Substitutions in a minibinder against a ribosomal subunit interface protein

The target was a ribosomal subunit interface protein from unclassified Candidatus Peregrinibacteria.

Target sequence: MLVHTHVTNLTAPEKEQFESYLEKKLDRIRVFIEAHYPDKDTVKMDVHIQKHNKHTAFEFEYVLHLPRVHQPLVTSETKHTITEPMDSATEKMEGRLRRHFKKLTRE

Starting binder sequence: QEYIFEDDEDVTSDAKTVADFFKDSYKKNGEFDDEDRSWIRRLLFRAQSYGNYEFAIEFVEQLFEILTQ

A model of the two together, with the target as the first chain:
């Protein structure tokens, strides 16, 4: 899985926290990808995090591009902490992947 | 690909939860400023680009509620 990370308006400590925590969450998603795609480099993930200072809000988003899937799988969360939206968006992405691969095996 | 739409329920933040970030700002200032409008435009653009029309509709409804109070 090829990963591109887009960080907007984080301080250096916030970016370090994000990047450290992100690797743990990506490893969970990689398990699904590697189980279903022999050429994992055909799968692309765009990861976005943006801090909104005025609102004290962290907006986190996964955009997962699967081969031959018409639209990307997208999960997004916005919370007042860095890690909370990452947890929620990862759980939603795992659920989306489980349902997506369940449909493929039934065909 | 119609069963992809069946899997699209709540794939982004709850539209109400996101709109609540703007509600407090609107209460304080009586308007959405340039930063708020930029964020709103980006959220709607993403929803359109990814086909998340349920989020887009609910989000617009929540924003309308804020504007009419």
């Amino acid at each position: 899985m090829l990963v591109h990370t887009h960080v907007t308006n984080l301080t250096a400590p916030e970016k370090e926290q994000f990047e450290s925590y992100l690797e743990k969450k990506l490893d969970r998603i990689r398990v699904f990808i590697e189980a279903h795609y022999p050429d994992k480099d055909t799968v692309k993930m765009d990861v976005h995090i943006q801090k909104h200072n005025k609102h004290t809000a962290f907006e986190f988003e996964y955009v997962l591009h699967l081969p031959r899937v018409h639209q990307p799988l997208v999960t997004s969360e916005t919370k007042h902490t860095i890690t909370e939206p990452m947890d929620s968006a990862t759980e939603k992405m795992e659920g989306r992947l489980r349902r997506h691969f369940k449909k493929l095996t039934r065909e | 690909q119609e069963y992809i739409f069946e899997d699209d329920e709540d794939v982004t933040s709850d539209a109400k939860t996101v709109a609540d970030f703007f509600k407090d700002s609107y209460k304080k200032n009586g308007e959405f400023d340039d930063e708020d409008r930029s964020w709103i435009r980006r959220l709607l653009f993403r929803a359109q680009s990814y086909g998340n029309y349920e989020f887009a509709i609910e989000f617009v409804e929540q924003l309308f509620e804020i504007l009419t109070q």

Every structure and every statement about binding here comes from computational prediction, not from measurement.

The first design, D14E/R46K, was predicted to strengthen binding and became the running best. The starting binder had no reliable placement on the target, so there were no earlier contacts to compare. Glu14, in the binder's first helix, hydrogen-bonded to target Ser76 and formed a salt bridge with Lys92. Lys46, in the second helix, paired with target Glu59 and Glu61. Both substitutions preserved charge, so side-chain reach or shape may have mattered, but their contributions could not be separated.

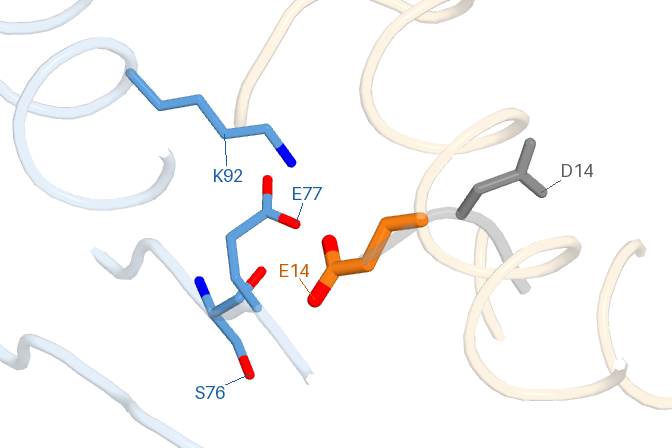
D14E with target Ser76, Glu77 and Lys92, showing the old side chain in gray, the new one in orange and target residues in blue. Each close-up shows one of several predicted models, with close polar atoms joined by dashes; the description keeps to bonds found in a majority of the models.

E2N left predicted binding essentially unchanged and was not kept. Glu2, in the binder's N-terminal loop, had only grazed target Gln71, and Asn2 made no lasting contact, suggesting that this side chain contributed little.

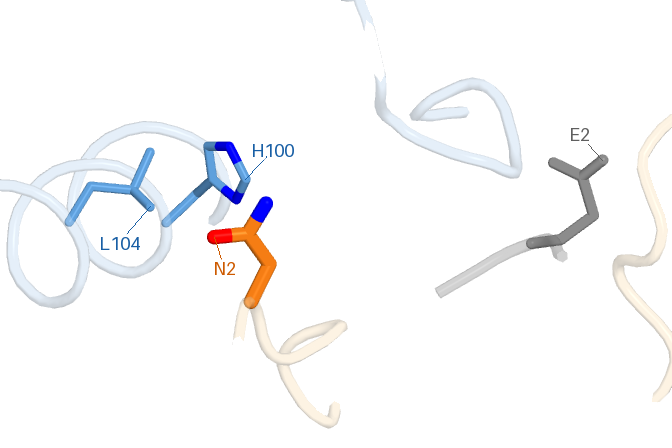
E2N, with the old binder laid onto the new pose, and target His100 and Leu104.

Y50R was computed to be strongly favorable and was carried forward. In the binder's second helix, Tyr50 had hydrogen-bonded to target Glu61 and rested against Val74. Arg50 gave up that packing and formed a salt bridge with Glu61. A positive charge apparently suited this acidic patch better than an aromatic ring did.

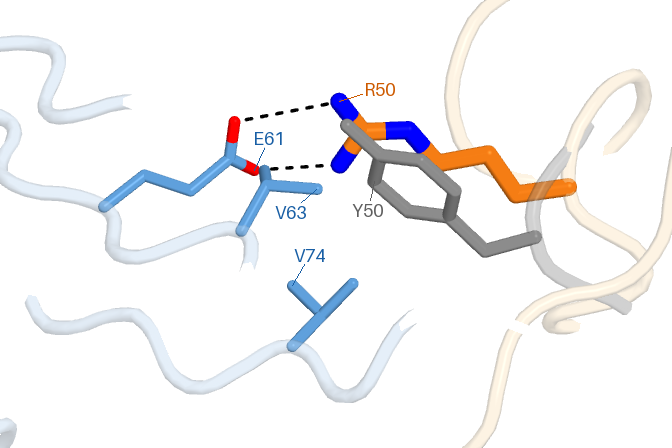
Y50R with target Glu61, Val63 and Val74.

The next design, E2R/F21L, was predicted to weaken binding and was dropped. Arg2 made a backbone hydrogen bond with target Gln71. In the first helix, binder Phe21 had packed against target His55, Ala57, Thr78, Lys79 and His80, whereas Leu21 only brushed most of them. The smaller side chain probably covered this surface poorly, although Arg2 and shifts elsewhere, including the loss of binder Glu14's hydrogen bond to target Ser76, may have contributed.

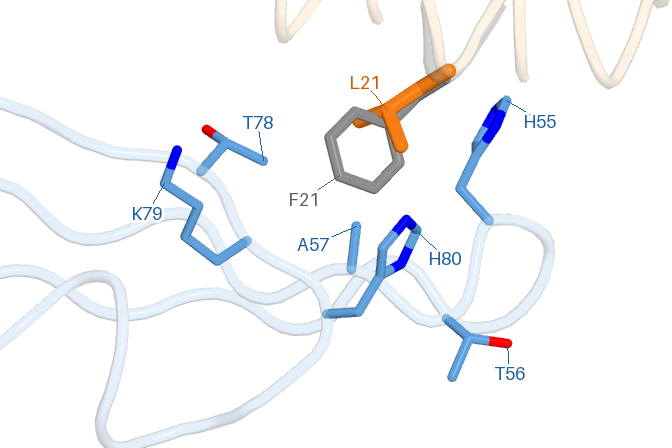
F21L with target His55, Thr56, Ala57, Thr78, Lys79 and His80.

With S25Y, binding was predicted to weaken sharply, and the running best stood. Ser25, in the binder's first helix, had hydrogen-bonded to target Lys54. Tyr25 packed against Lys54 and His55 instead, while binder Glu35 lost its packing on Lys54 and binder Ile4 lost a backbone hydrogen bond with target Arg96. The ring may have been too bulky to let the binder settle as before.

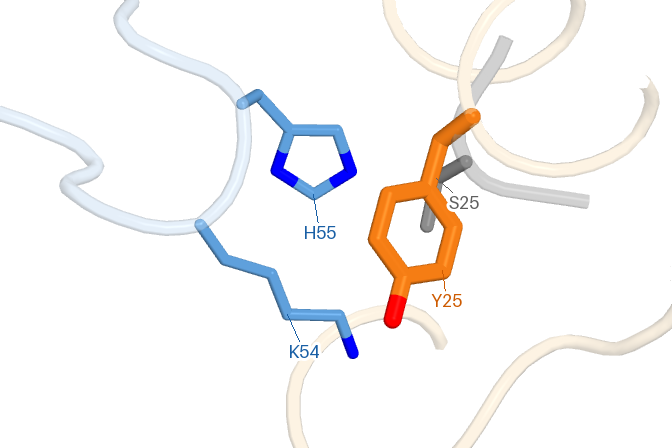
S25Y with target Lys54 and His55.

F5Q/E14R was computed to be unfavorable and was set aside. Phe5, in the binder's N-terminal loop, had packed on target Val74, but the polar Gln5 found no stable partner. Glu14 had hydrogen-bonded to target Ser76, whereas Arg14 placed a positive charge near target Lys92. Lost hydrophobic contact and charge repulsion were both plausible causes.

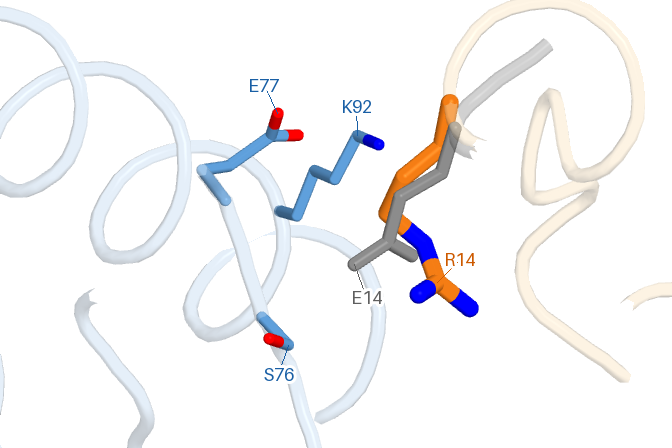
E14R with target Ser76, Glu77 and Lys92.

I4F/R50Y was predicted to weaken binding greatly and was discarded. Binder Ile4 had packed on target Gln71 and Leu73 and made backbone-to-backbone hydrogen bonds with Pro72 and Val74, much as a strand does at the edge of a sheet. Phe4 held none of these contacts. Tyr50 touched target Pro72 and Val74 but lacked the salt bridge to Glu61. Reversing the earlier Y50R gain probably accounted for some of the loss, so the cost of Phe4 itself remained uncertain.

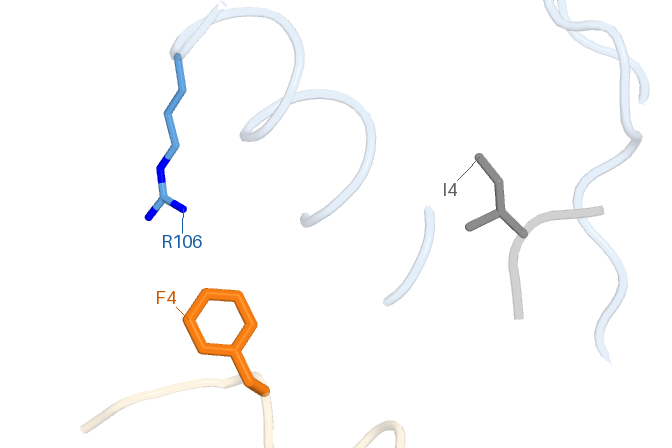
I4F, with the old binder laid onto the new pose, and target Arg106.

On its own, F5R was computed to be unfavorable, and it was not retained. Binder Arg5 did not replace the packing of Phe5 on target Val74, and neighboring Ile4 lost its backbone hydrogen bond with target Arg96. A charged side chain seemed a poor substitute for a ring lying against valine.

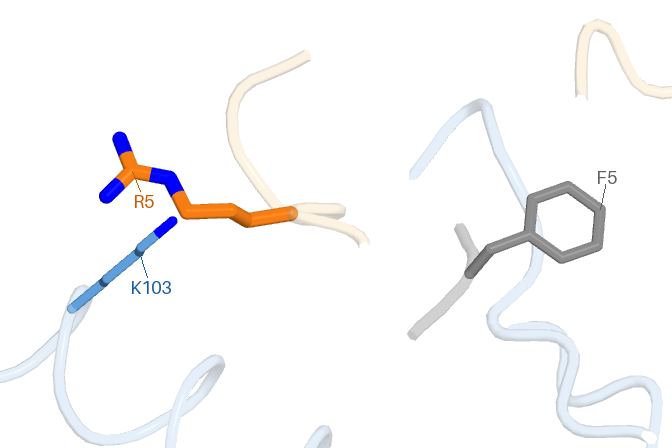
F5R, with the old binder laid onto the new pose, and target Lys103.

V18I/S25A, both in the binder's first helix, was predicted to strengthen binding and became the running best. Val18 had scarcely reached target Thr78, and Ile18, one carbon larger, packed against it. Ala25 gave up the serine's hydrogen bond to target Lys54 and only skimmed Lys54 and His55. Better packing or alanine's preference for helices could have helped. Taken with S25Y, this suggested that small size mattered more at position 25 than the hydrogen bond.

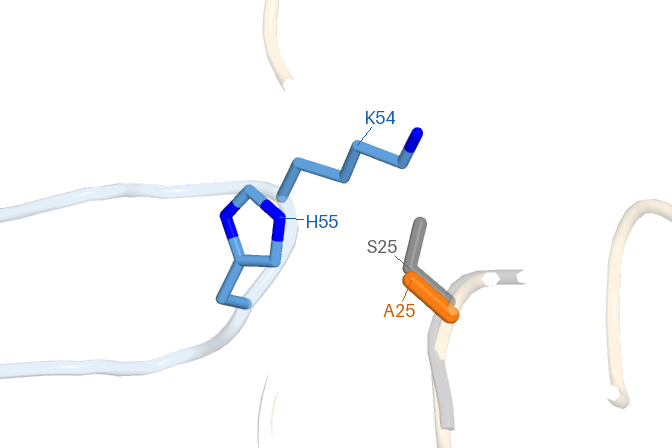
S25A with target Lys54 and His55.

The loop substitutions I4L/F5R were computed to be unfavorable and were not adopted. Binder Ile4 had only light contact with target Arg96 in this running best, while Leu4 packed on Leu73 and made a backbone hydrogen bond with Arg96. Arg5, however, lost the packing of Phe5 on target Val74 and sat near the like-charged Arg96. Binder Ile18 also came away from target Thr78. Given the earlier F5R result, Arg5 was the likelier cause.

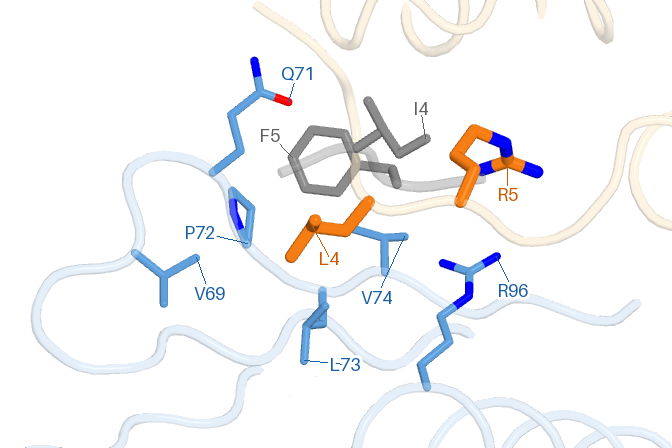
I4L/F5R with target Val69, Gln71, Pro72, Leu73, Val74 and Arg96.

D10T was predicted to strengthen binding and joined the running best. At the start of the binder's first helix, both Asp10 and Thr10 packed on target Lys92, so the local contact did not explain the gain. The effect may have been indirect: binder Glu6 gained a salt bridge with target Arg99, and binder Phe22 packed on target His55, although binder Glu14 moved close to the like-charged target Glu77.

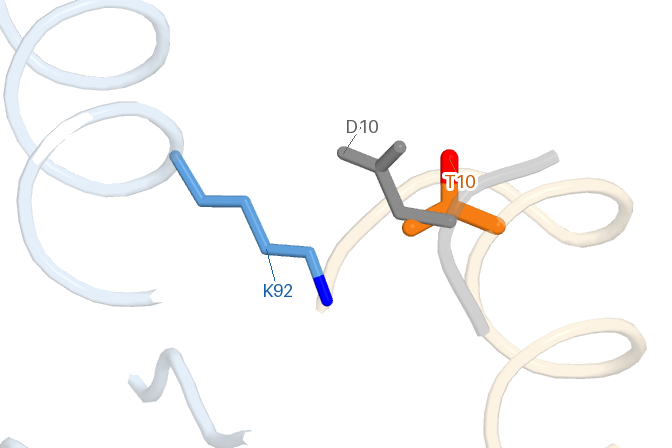
D10T with target Lys92.

D24E was computed to be about neutral, leaving the running best as it was. Asp24, in the binder's first helix, had no persistent target contact, and the longer Glu24 just reached target His80, apparently too lightly to matter.

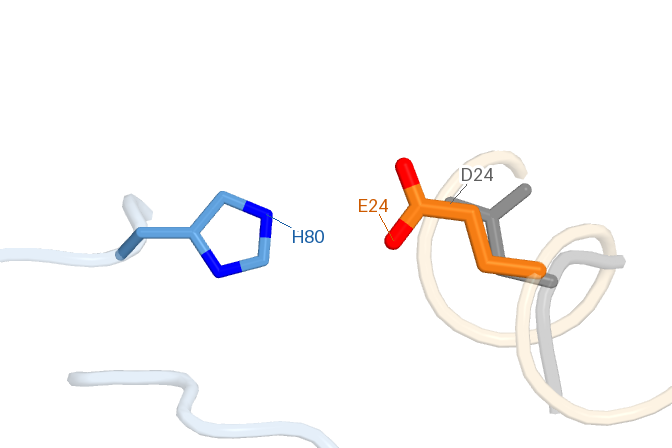
D24E with target His80.

Tried on the updated running best, F5R was computed to be strongly unfavorable and was rejected. Binder Phe5 had packed on target Val74 and made a backbone hydrogen bond with Arg96, and Arg5 kept neither contact. Binder Tyr3 also lost its packing on target Val63, Pro72 and Val74. A new salt bridge between binder Arg42 and target Glu59 did not compensate. Phe5 therefore seemed to help hold the surrounding loop on the target.

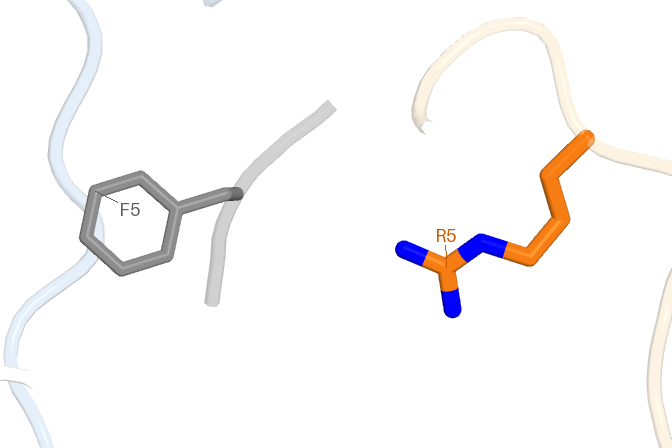
F5R, with the old binder laid onto the new pose and no target residue close enough to be drawn.

For E14R/F22M, in the binder's first helix, a large weakening of binding was predicted, and neither substitution was kept. Arg14 hydrogen-bonded to target Ser76 but lacked the salt bridge that Glu14 had made with Lys92. Met22 barely met target His55, where Phe22 had packed. Binder Glu6 switched from target Arg99 to Lys92, and binder Tyr3 and Asp33 lost some packing. The loss could not be assigned to either substitution alone.

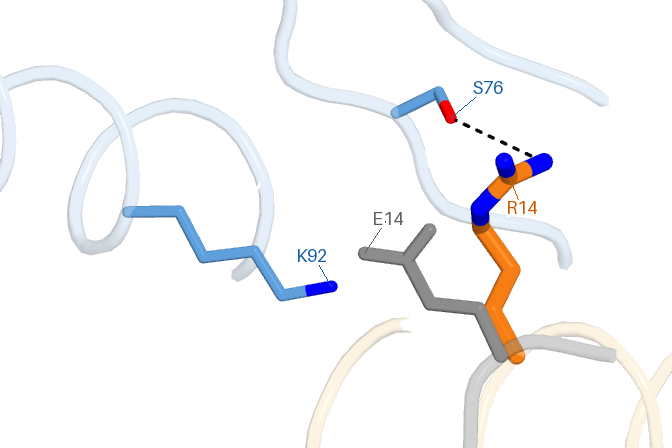
E14R with target Ser76 and Lys92.

T17E/N29D was computed to be favorable and was carried forward. In the binder's first helix, Thr17 had lightly touched target Thr78 and Lys79, and Asn29 had grazed Lys54. Glu17 now formed a salt bridge with Lys79, and Asp29 formed one with Lys54. Together these charge pairs apparently outweighed the closeness of Glu17 to target Glu77 and the loss of binder Phe22's packing on target His55.

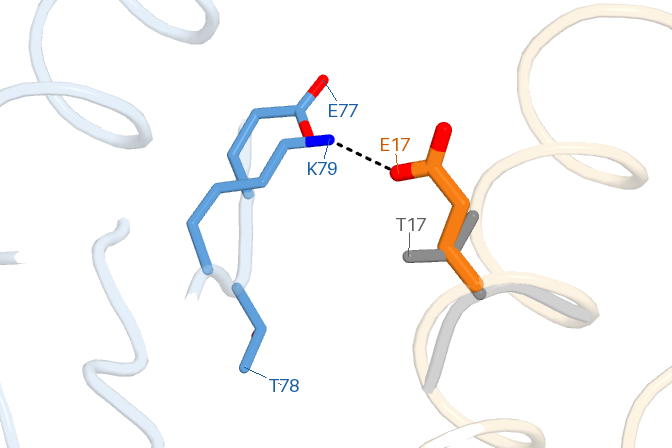
T17E with target Glu77, Thr78 and Lys79.

E14A was predicted to weaken binding and was not kept. Binder Ala14 made no steady contact, removing both the salt bridge with target Lys92 and the like-charge approach to Glu77. This single substitution suggested that the glutamate's attraction to Lys92 was worth more than the nearby repulsion cost.

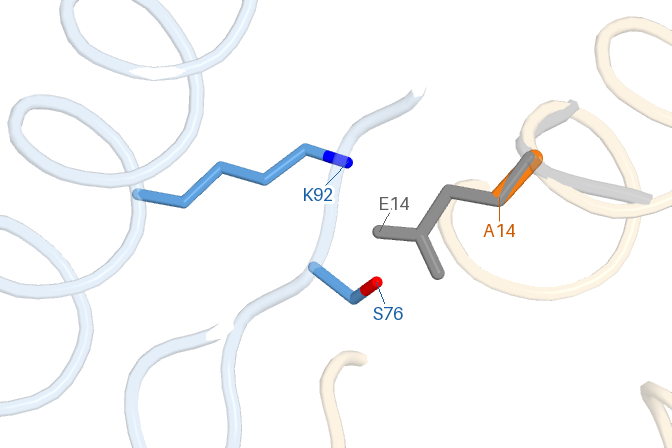
E14A with target Ser76 and Lys92.

The best design overall carried D10T/D14E/T17E/V18I/S25A/N29D/R46K/Y50R. It was predicted to bind far more strongly than the starting binder, and its interface was modelled with confidence.

Final binder sequence: QEYIFEDDETVTSEAKEIADFFKDAYKKDGEFDDEDRSWIRRLLFKAQSRGNYEFAIEFVEQLFEILTQ

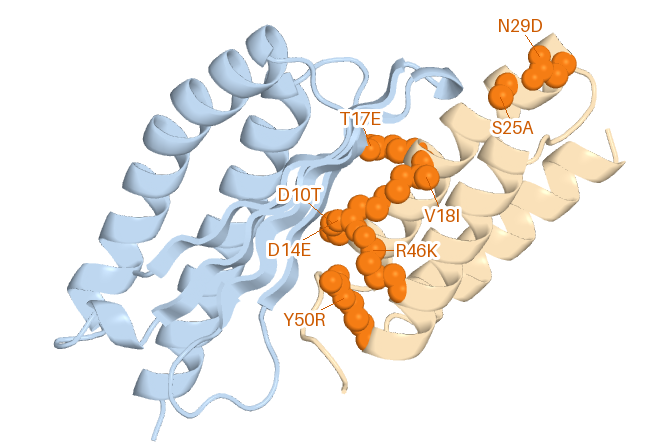
The whole final complex, with the target in pale blue, the binder in pale orange and side chains that differ from the start as orange spheres.

The predictions favored a binder that combined hydrophobic packing with matched charges. In the binder's N-terminal loop, Tyr3, Ile4 and Phe5 lay along target Val63 and Gln71 through Val74, with Ile4 supplying backbone hydrogen bonds. From the helices, binder Phe21 and Trp39 covered the surface around target His55, Ala57 and Thr78, and Ile18 added packing on Thr78. Trp39 also hydrogen-bonded to target His52 and Glu59, although it was never varied.

Around this packing, the models favored acidic binder residues facing the target's basic ones: Glu14 with Lys92, Glu17 with Lys79, and Asp29 with Lys54. The unchanged binder Asp33 and Asp36 also paired with target Lys54, as Glu6 did with Arg99. Target Glu59 and Glu61 were best met by positive charge, from binder Lys46 and especially Arg50.

On the binder, the predictions argued against arginine at position 5, alanine at 14, a bulky ring at 25 and tyrosine at 50. Phe4, Gln5, Arg14, Leu21 and Met22 also appeared in unfavorable designs, but only alongside other substitutions, so the case against each was less certain.